A tryptophan on a helix, with arginines as its neighbors, marks the site examined here on AKJ09_06638, a UPF0102 protein from Myxococcota. The binder is a nanobody, numbered sequentially along its chain rather than by an antibody scheme. All structures and changes in binding described here are predictions, not measurements.

Target sequence: MSPLPASHARGRAAEQAAAEWLLQRGFRVLWRNLRIGALELDIVAKKDDLVVIVEVRTRGRGSFESALGSISPAKQRLLLRGARGLWRGRLAKMPDVARVRIDVAAVTFGDDDAPSIEWIAGAITE

Starting nanobody: QVQLAESGGGLVQAGGSLRLSCAASGRTFRFITLGWFRQAPGKERDFVAGILVDDDPPYYADSVKGRFTITRDNYKNTLYLQMDSLKPEDTAVYYCKGAYEAPRGVPFRAVWGQGTLVTVSS

Computed backbone of the complex, before any changes:
């Protein structure tokens, strides 16, 4: 059996784990890997009047870096611009959207490929 | 808290014009978008027109483009919708919606007005 390259398989698995985490909490995924300007938004999901943009990170086992600390200030600014762009291009026209939030999901895989997620709601602000 | 209040609705003949106003009151917020929506009887609420407050030209639903004009007076915190060449299909309750930045850079929370009825007769 030829496994996929570990980094690609882990990236897709991490995004899937984050999507499932959202579904379990009543969110509906609207878009994955959505390009807004120069940025690609990993997951955009909606529950009631809230839209959440989720930046998904994969961490190695034993990493001590926090989920938010793994994201450079430059990337954080791009995500905020992406949220404004998403509003401009898509959300402003949706009558049932009243809030947008940016979350970070840091995913670590255990020995049996079981994901463990550190989720920070509202992680990225100015 | 911020409140939005629409005015200017009424009965008008097809081909006529109306100007809607949406006045903001209460705590001062920096709006990032302001817009108009409408809900016809038995239909879902639909987008009509919007403004990104910082710089960009207004944007419109295809069904009203060229007939409706959205404008804003920043000093009065008032949003306007000039509706020209009105059609019976424009009959609806019109709602104003404002989105503003929440603390710490969350792009927006939104607030709605109570609505104003526009009826366009044949």
């Amino acid at each position: 059996m030829s496994p996929l390259p570990a980094s690609h398989a882990r990236g897709r698995a991490a995004e899937q784990a984050a999507a499932e985490w959202l579904l379990q909490r009543g969110f509906r995924v609207l878009w994955r890997n959505l390009r807004i300007g120069a940025l690609e938004l990993d997951i955009v999901a909606k529950k009631d009047d809230l839209v959440v943009i989720v930046e998904v990170r994969t961490r190695g086992r034993g990493s001590f870096e926090s989920a938010l600390g793994s994201i450079s200030p430059a990337k954080q600014r791009l995500l905020l611009r992406g949220a404004r762009g998403l509003w401009r291009g898509r959300l402003a026209k949706m009558p049932d959207v009243a809030r947008v939030r940016i979350d970070v999901a840091a995913v670590t895989f255990g020995d049996d490929d079981a994901p463990s997620i550190e989720w920070i709601a509202g992680a990225i602000t100015e | 808290q911020v409140q939005l209040a629409e005015s200017g609705g009424g009965l008008v003949q097809a081909g006529g014009s109306l100007r809607l106003s949406c006045a903001a009151s209460g705590r001062t917020f920096r709006f990032i978008t302001l817009g108009w929506f409408r809900q016809a009887p038995g239909k879902e609420r639909d987008f009509v027109a919007g403004i990104l407050v910082d710089d960009d030209p207004p944007y419109y639903a295809d069904s009203v483009k060229g007939r409706f004009t959205i404008t804003r007076d920043n000093y009065k915190n008032t949003l306007y919708l000039q509706m020209d060449s009105l059609k019976p299909e424009d009959t609806a309750v019109y709602y104003c919606k404002g989105a503003y930045e929440a603390p710490r850079g969350v792009p927006f929370r939104a607030v709605w007005g109570q609505g104003t009825l526009v009826t366009v007769s044949s």

At the outset, the nanobody's T33, A99 and F108 gather around the target's W87. Its CDR3 forms backbone hydrogen bonds with the target's A98 and V100, while its framework residues F37, R45, F47 and W112 cover the target loop from K93 to P95. Each design alters the working design, the best one so far.

What is modeled first is D55E/K97L/A110R, and it appears to impair binding severely. In the starting nanobody, D55 of CDR2 forms a salt bridge with the target's R88, while in CDR3, K97 hydrogen-bonds to the backbone of the target's M94 and V97, and A110 lies against its A98. Leucine cannot donate those bonds, and arginine may crowd the space alanine occupies. The variant has no reliable modeled placement, however, and no single change can be blamed. The start remains the working design.

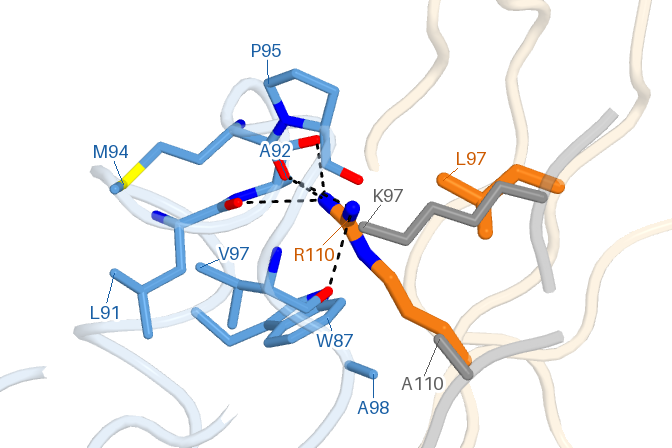
A110R and K97L near the target's M94, V97 and A98, with old side chains in gray, new ones in orange and target residues in blue. Each close-up shows one of several predicted models, with close polar atoms joined by dashes; a bond that most other predictions lack is treated as absent in the text.

The F108H variant is predicted to be a weaker binder than the working design. This CDR3 phenylalanine rests against the target's W87 and V100 and shares a backbone hydrogen bond with the latter. Histidine is smaller and more polar, which may suit these nonpolar neighbors poorly, though its position cannot be modeled with confidence. F108 stays.

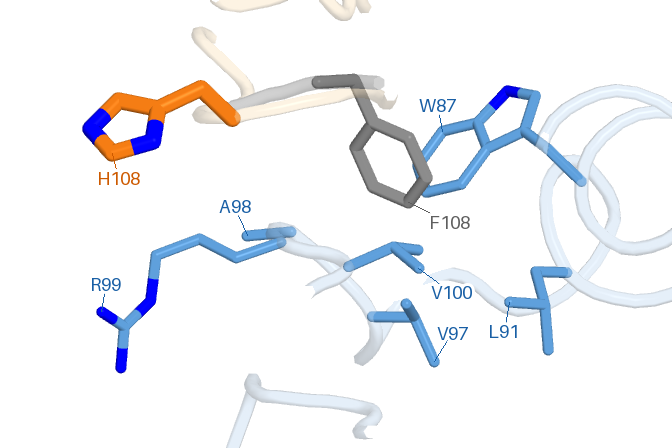
F108H beside the target's W87 and V100.

Once R109A is introduced in CDR3, the predicted interaction persists essentially unaltered. The arginine lies against the target's R99, placing two positive charges together. Alanine removes both the repulsion and the contact, only grazing the target's A98, and the binder's T33 loses its packing against the target's W87. Gain and loss may cancel, and the change is set aside.

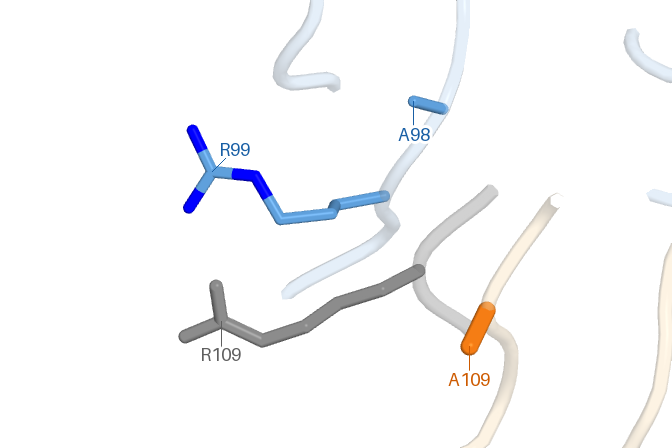
R109A beside the target's A98 and R99.

With T33I in CDR1, the binder is expected to bind about as tightly. Threonine both touches the target's W87 and hydrogen-bonds to it. Isoleucine gives up the bond but extends its contact to the target's R88 and A92, while the binder's V106 settles against the target's R99. The added contact seems to offset the lost bond, and T33 is retained.

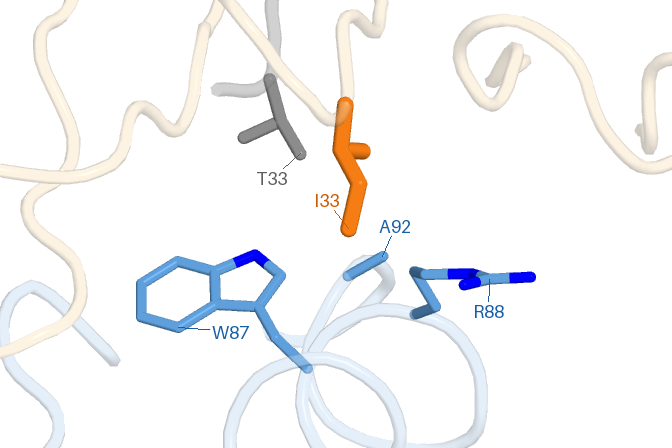
T33I among the target's W87, R88 and A92.

With F108W, the modeled hold of the binder on the target loosens. Tryptophan keeps an aromatic face, but its larger ring may not fit where phenylalanine meets the target's W87 and V100. No dependable arrangement emerges to test that idea, and the change is dropped.

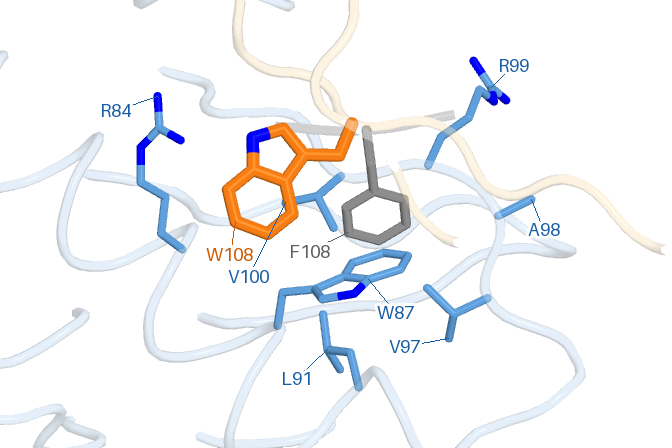
F108W near the target's R84, W87 and V100.

The next design models F108Y, which appears to impair binding. Tyrosine adds only a hydroxyl to the ring lying against the target's W87 and V100, but that group needs both room and a polar partner. It may find neither, although the uncertain placement leaves this open. Phenylalanine is kept.

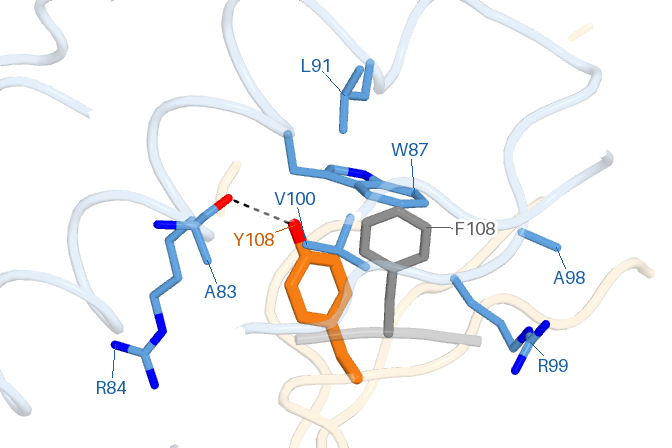
F108Y near the target's A83, W87 and V100.

The K97R variant is predicted to bind much like the working design. Arginine preserves lysine's hydrogen bonds to the backbone of the target's M94 and V97 and also reaches that of A92. Elsewhere, the binder's I32 meets the target's R84, but its F37 leaves the target's M94 and its E101 approaches the like-charged target E126. Either long, positive donor seems to serve this loop, and lysine remains.

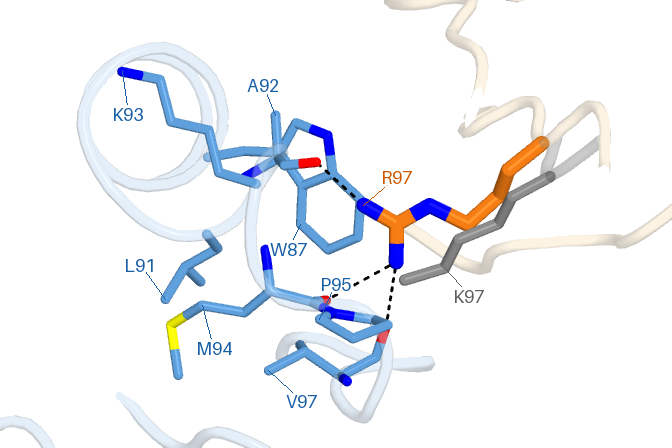
K97R beside the target's A92, M94 and V97.

Once F108S is introduced, the computed interaction weakens. Serine has no ring to lay against the target's W87 and V100, and the complex is again too uncertain to inspect. Since smaller, larger and more polar replacements all fare worse, the site probably favors both the size and the nonpolar character of phenylalanine, which stays.

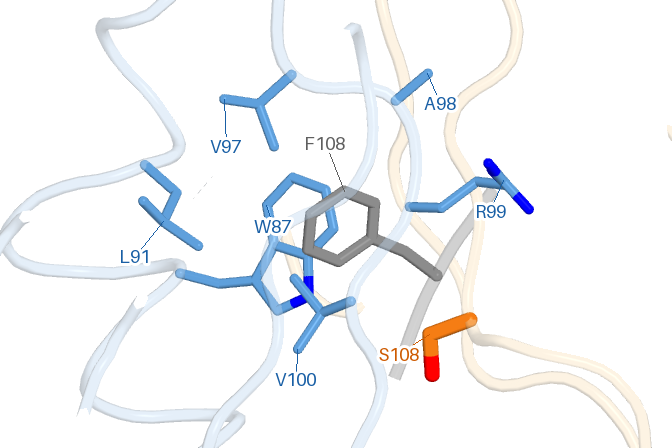
F108S beside the target's W87 and V100.

With P107V in CDR3, the binder is expected to bind more tightly. Proline touches the target's A83, whereas valine nestles against its L80 and I102 and forms a backbone hydrogen bond with its V100. Unlike proline, valine has a backbone NH to donate, so it plausibly improves strand pairing as well as nonpolar contact. The gain comes even though the binder's D55 loses its salt bridge to the target's R88 and its E101 nears the target's E126. This becomes the working design.

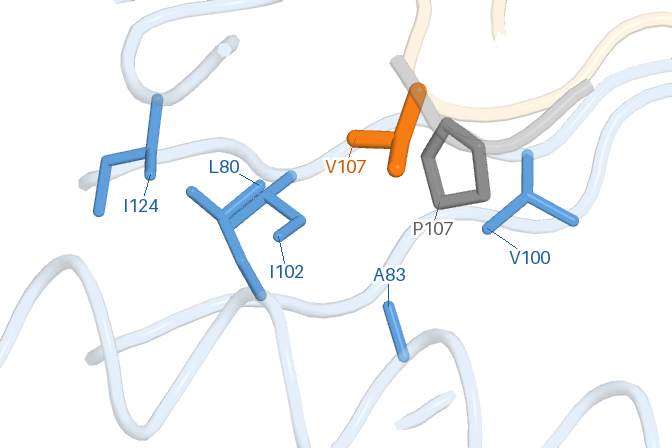
P107V among the target's L80, A83, V100 and I102.

With T33L, the predicted hold on the target loosens. Leucine touches the target's W87 and A92 but lacks threonine's hydrogen bond, and the binder's Y59 shifts from the target's K93 to A92. Isoleucine lost that bond without penalty, albeit before P107V, so the bond alone is an unlikely explanation. The branching close to the backbone that threonine and isoleucine share may matter. T33 stays.

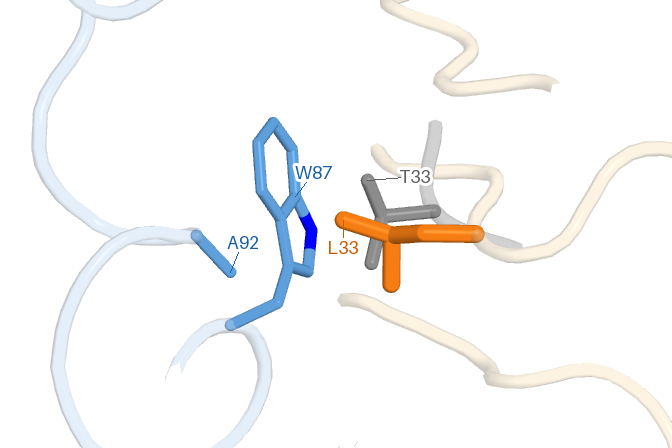
T33L beside the target's W87 and A92.

Modeled next is A99L/V107Y/F108R, all in CDR3, and it appears to impair binding greatly. In the working design, A99 touches the target's W87, V107 meets its L80 and I102, and F108 now contacts its A83 and R84 as well as W87 and V100. The changes add bulk and put a positive charge near the target's R84. Replacing F108 is suspect given the earlier designs, but the effects cannot be separated and no trustworthy structure results. None is kept.

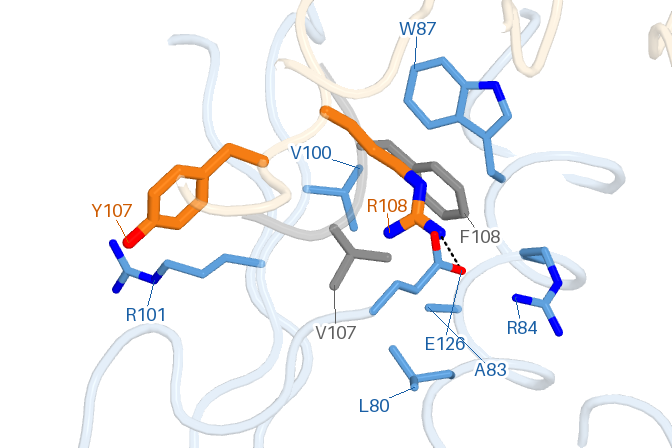
F108R and V107Y near the target's L80, R84, W87 and V100.

The V106D variant is predicted to be a far stronger binder than the working design. This CDR3 valine only brushes the target's R99, V100, R101 and T125. Aspartate lies against the target's R99 and forms a salt bridge with it, while the binder's R109 no longer presses on that arginine. Supplying an opposite charge to this basic strand probably explains the gain, and D106 joins the working design.

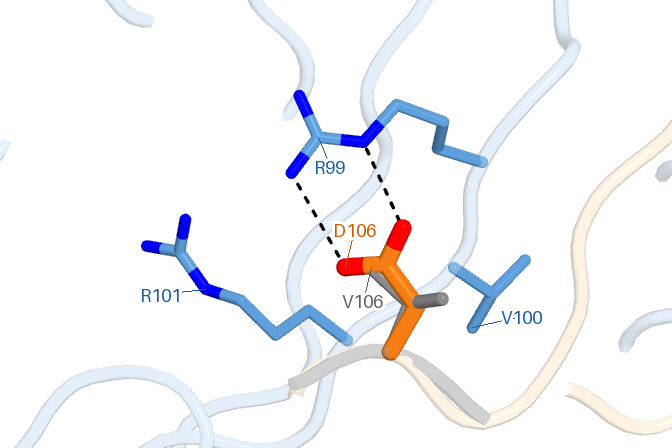
V106D beside the target's R99, V100 and R101.

Once Y59D/V107I/R109N is introduced, the modeled interaction stays about the same. In CDR2, aspartate keeps tyrosine's contact with the target's K93 and adds a salt bridge. Isoleucine retains valine's contacts and also reaches the target's R101, while asparagine removes the positive charge near the target's R99. However, the binder's L52 moves from the target's R88 to K93, and its D56 loses a salt bridge with R88. These shifts may balance, and the set is not adopted.

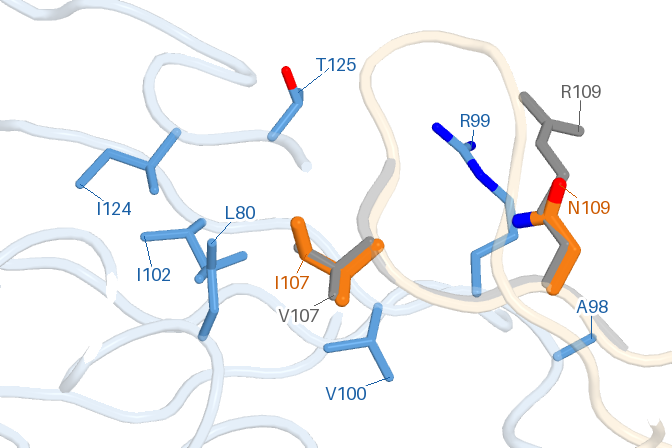
V107I and R109N near the target's L80, R99 and I102.

With K97I, the binder is expected to bind far less tightly. The hydrogen bonds to the backbone of the target's M94 and V97 vanish, isoleucine finds no lasting contact, and the binder's I32 comes away from the target's W87. Together with the tolerated arginine, this suggests that the loop's carbonyls need a long hydrogen-bond donor. K97 is retained.

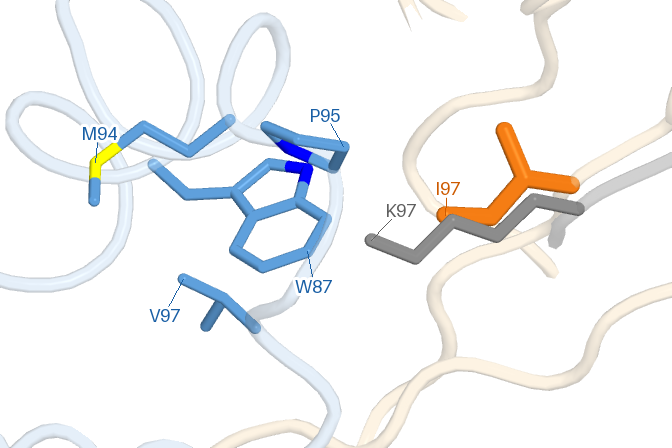
K97I near the target's W87, M94 and V97.

With L52F/A99V/E101V, the predicted hold on the target tightens. In CDR2, phenylalanine keeps leucine's contact with the target's R88 and adds A92. In CDR3, V99 touches the target's W87 as alanine did. V101 gives up glutamate's salt bridge with the target's R84, but also its repulsion from the target's E126, against which it now rests. The binder's R30 gains a salt bridge to that E126 and its Y59 reaches the target's A92, though its T33 packs less against W87. Broader nonpolar contact and better charge pairing may both contribute. No change can be credited alone, and all three are carried forward.

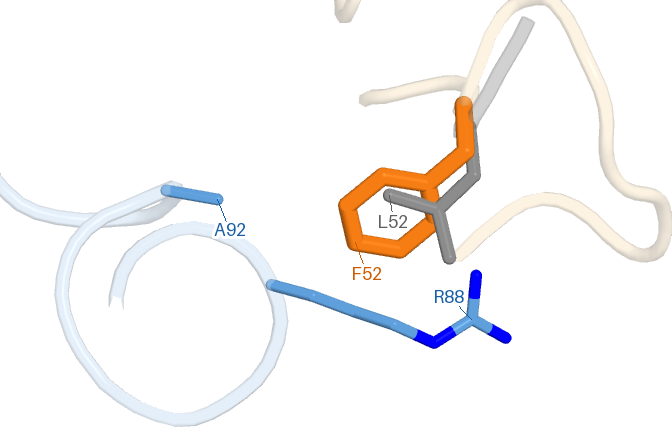
L52F beside the target's R88 and A92.

The best design overall thus carries L52F/A99V/E101V/V106D/P107V. Its interface is modeled with confidence, and it is predicted to bind far better than the start.

Final nanobody: QVQLAESGGGLVQAGGSLRLSCAASGRTFRFITLGWFRQAPGKERDFVAGIFVDDDPPYYADSVKGRFTITRDNYKNTLYLQMDSLKPEDTAVYYCKGVYVAPRGDVFRAVWGQGTLVTVSS

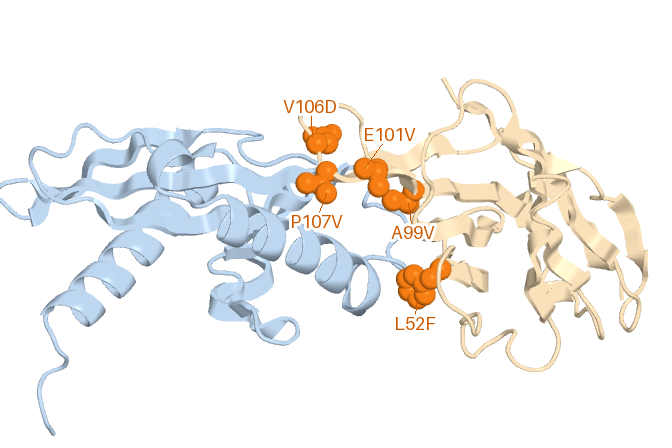
The final complex, with the target in pale blue, the binder in pale orange and the side chains that differ from the start as orange spheres.

For this target, the predictions favor phenylalanine at binder position 108, against the target's W87 and V100, and lysine or arginine at 97 to bond with the backbone of its M94 and V97. They favor an acid at binder position 106, facing the target's R99, and a branched nonpolar residue at 107 that meets the target's L80 and I102 while pairing with the V100 backbone. Threonine or isoleucine suits binder position 33, whereas the side chain at 109 seems dispensable. The binder's F52, V99 and V101 are supported only as a set. The predictions argue against replacing the binder's F108, even with another aromatic, against a nonpolar residue at its position 97, and against leucine at 33.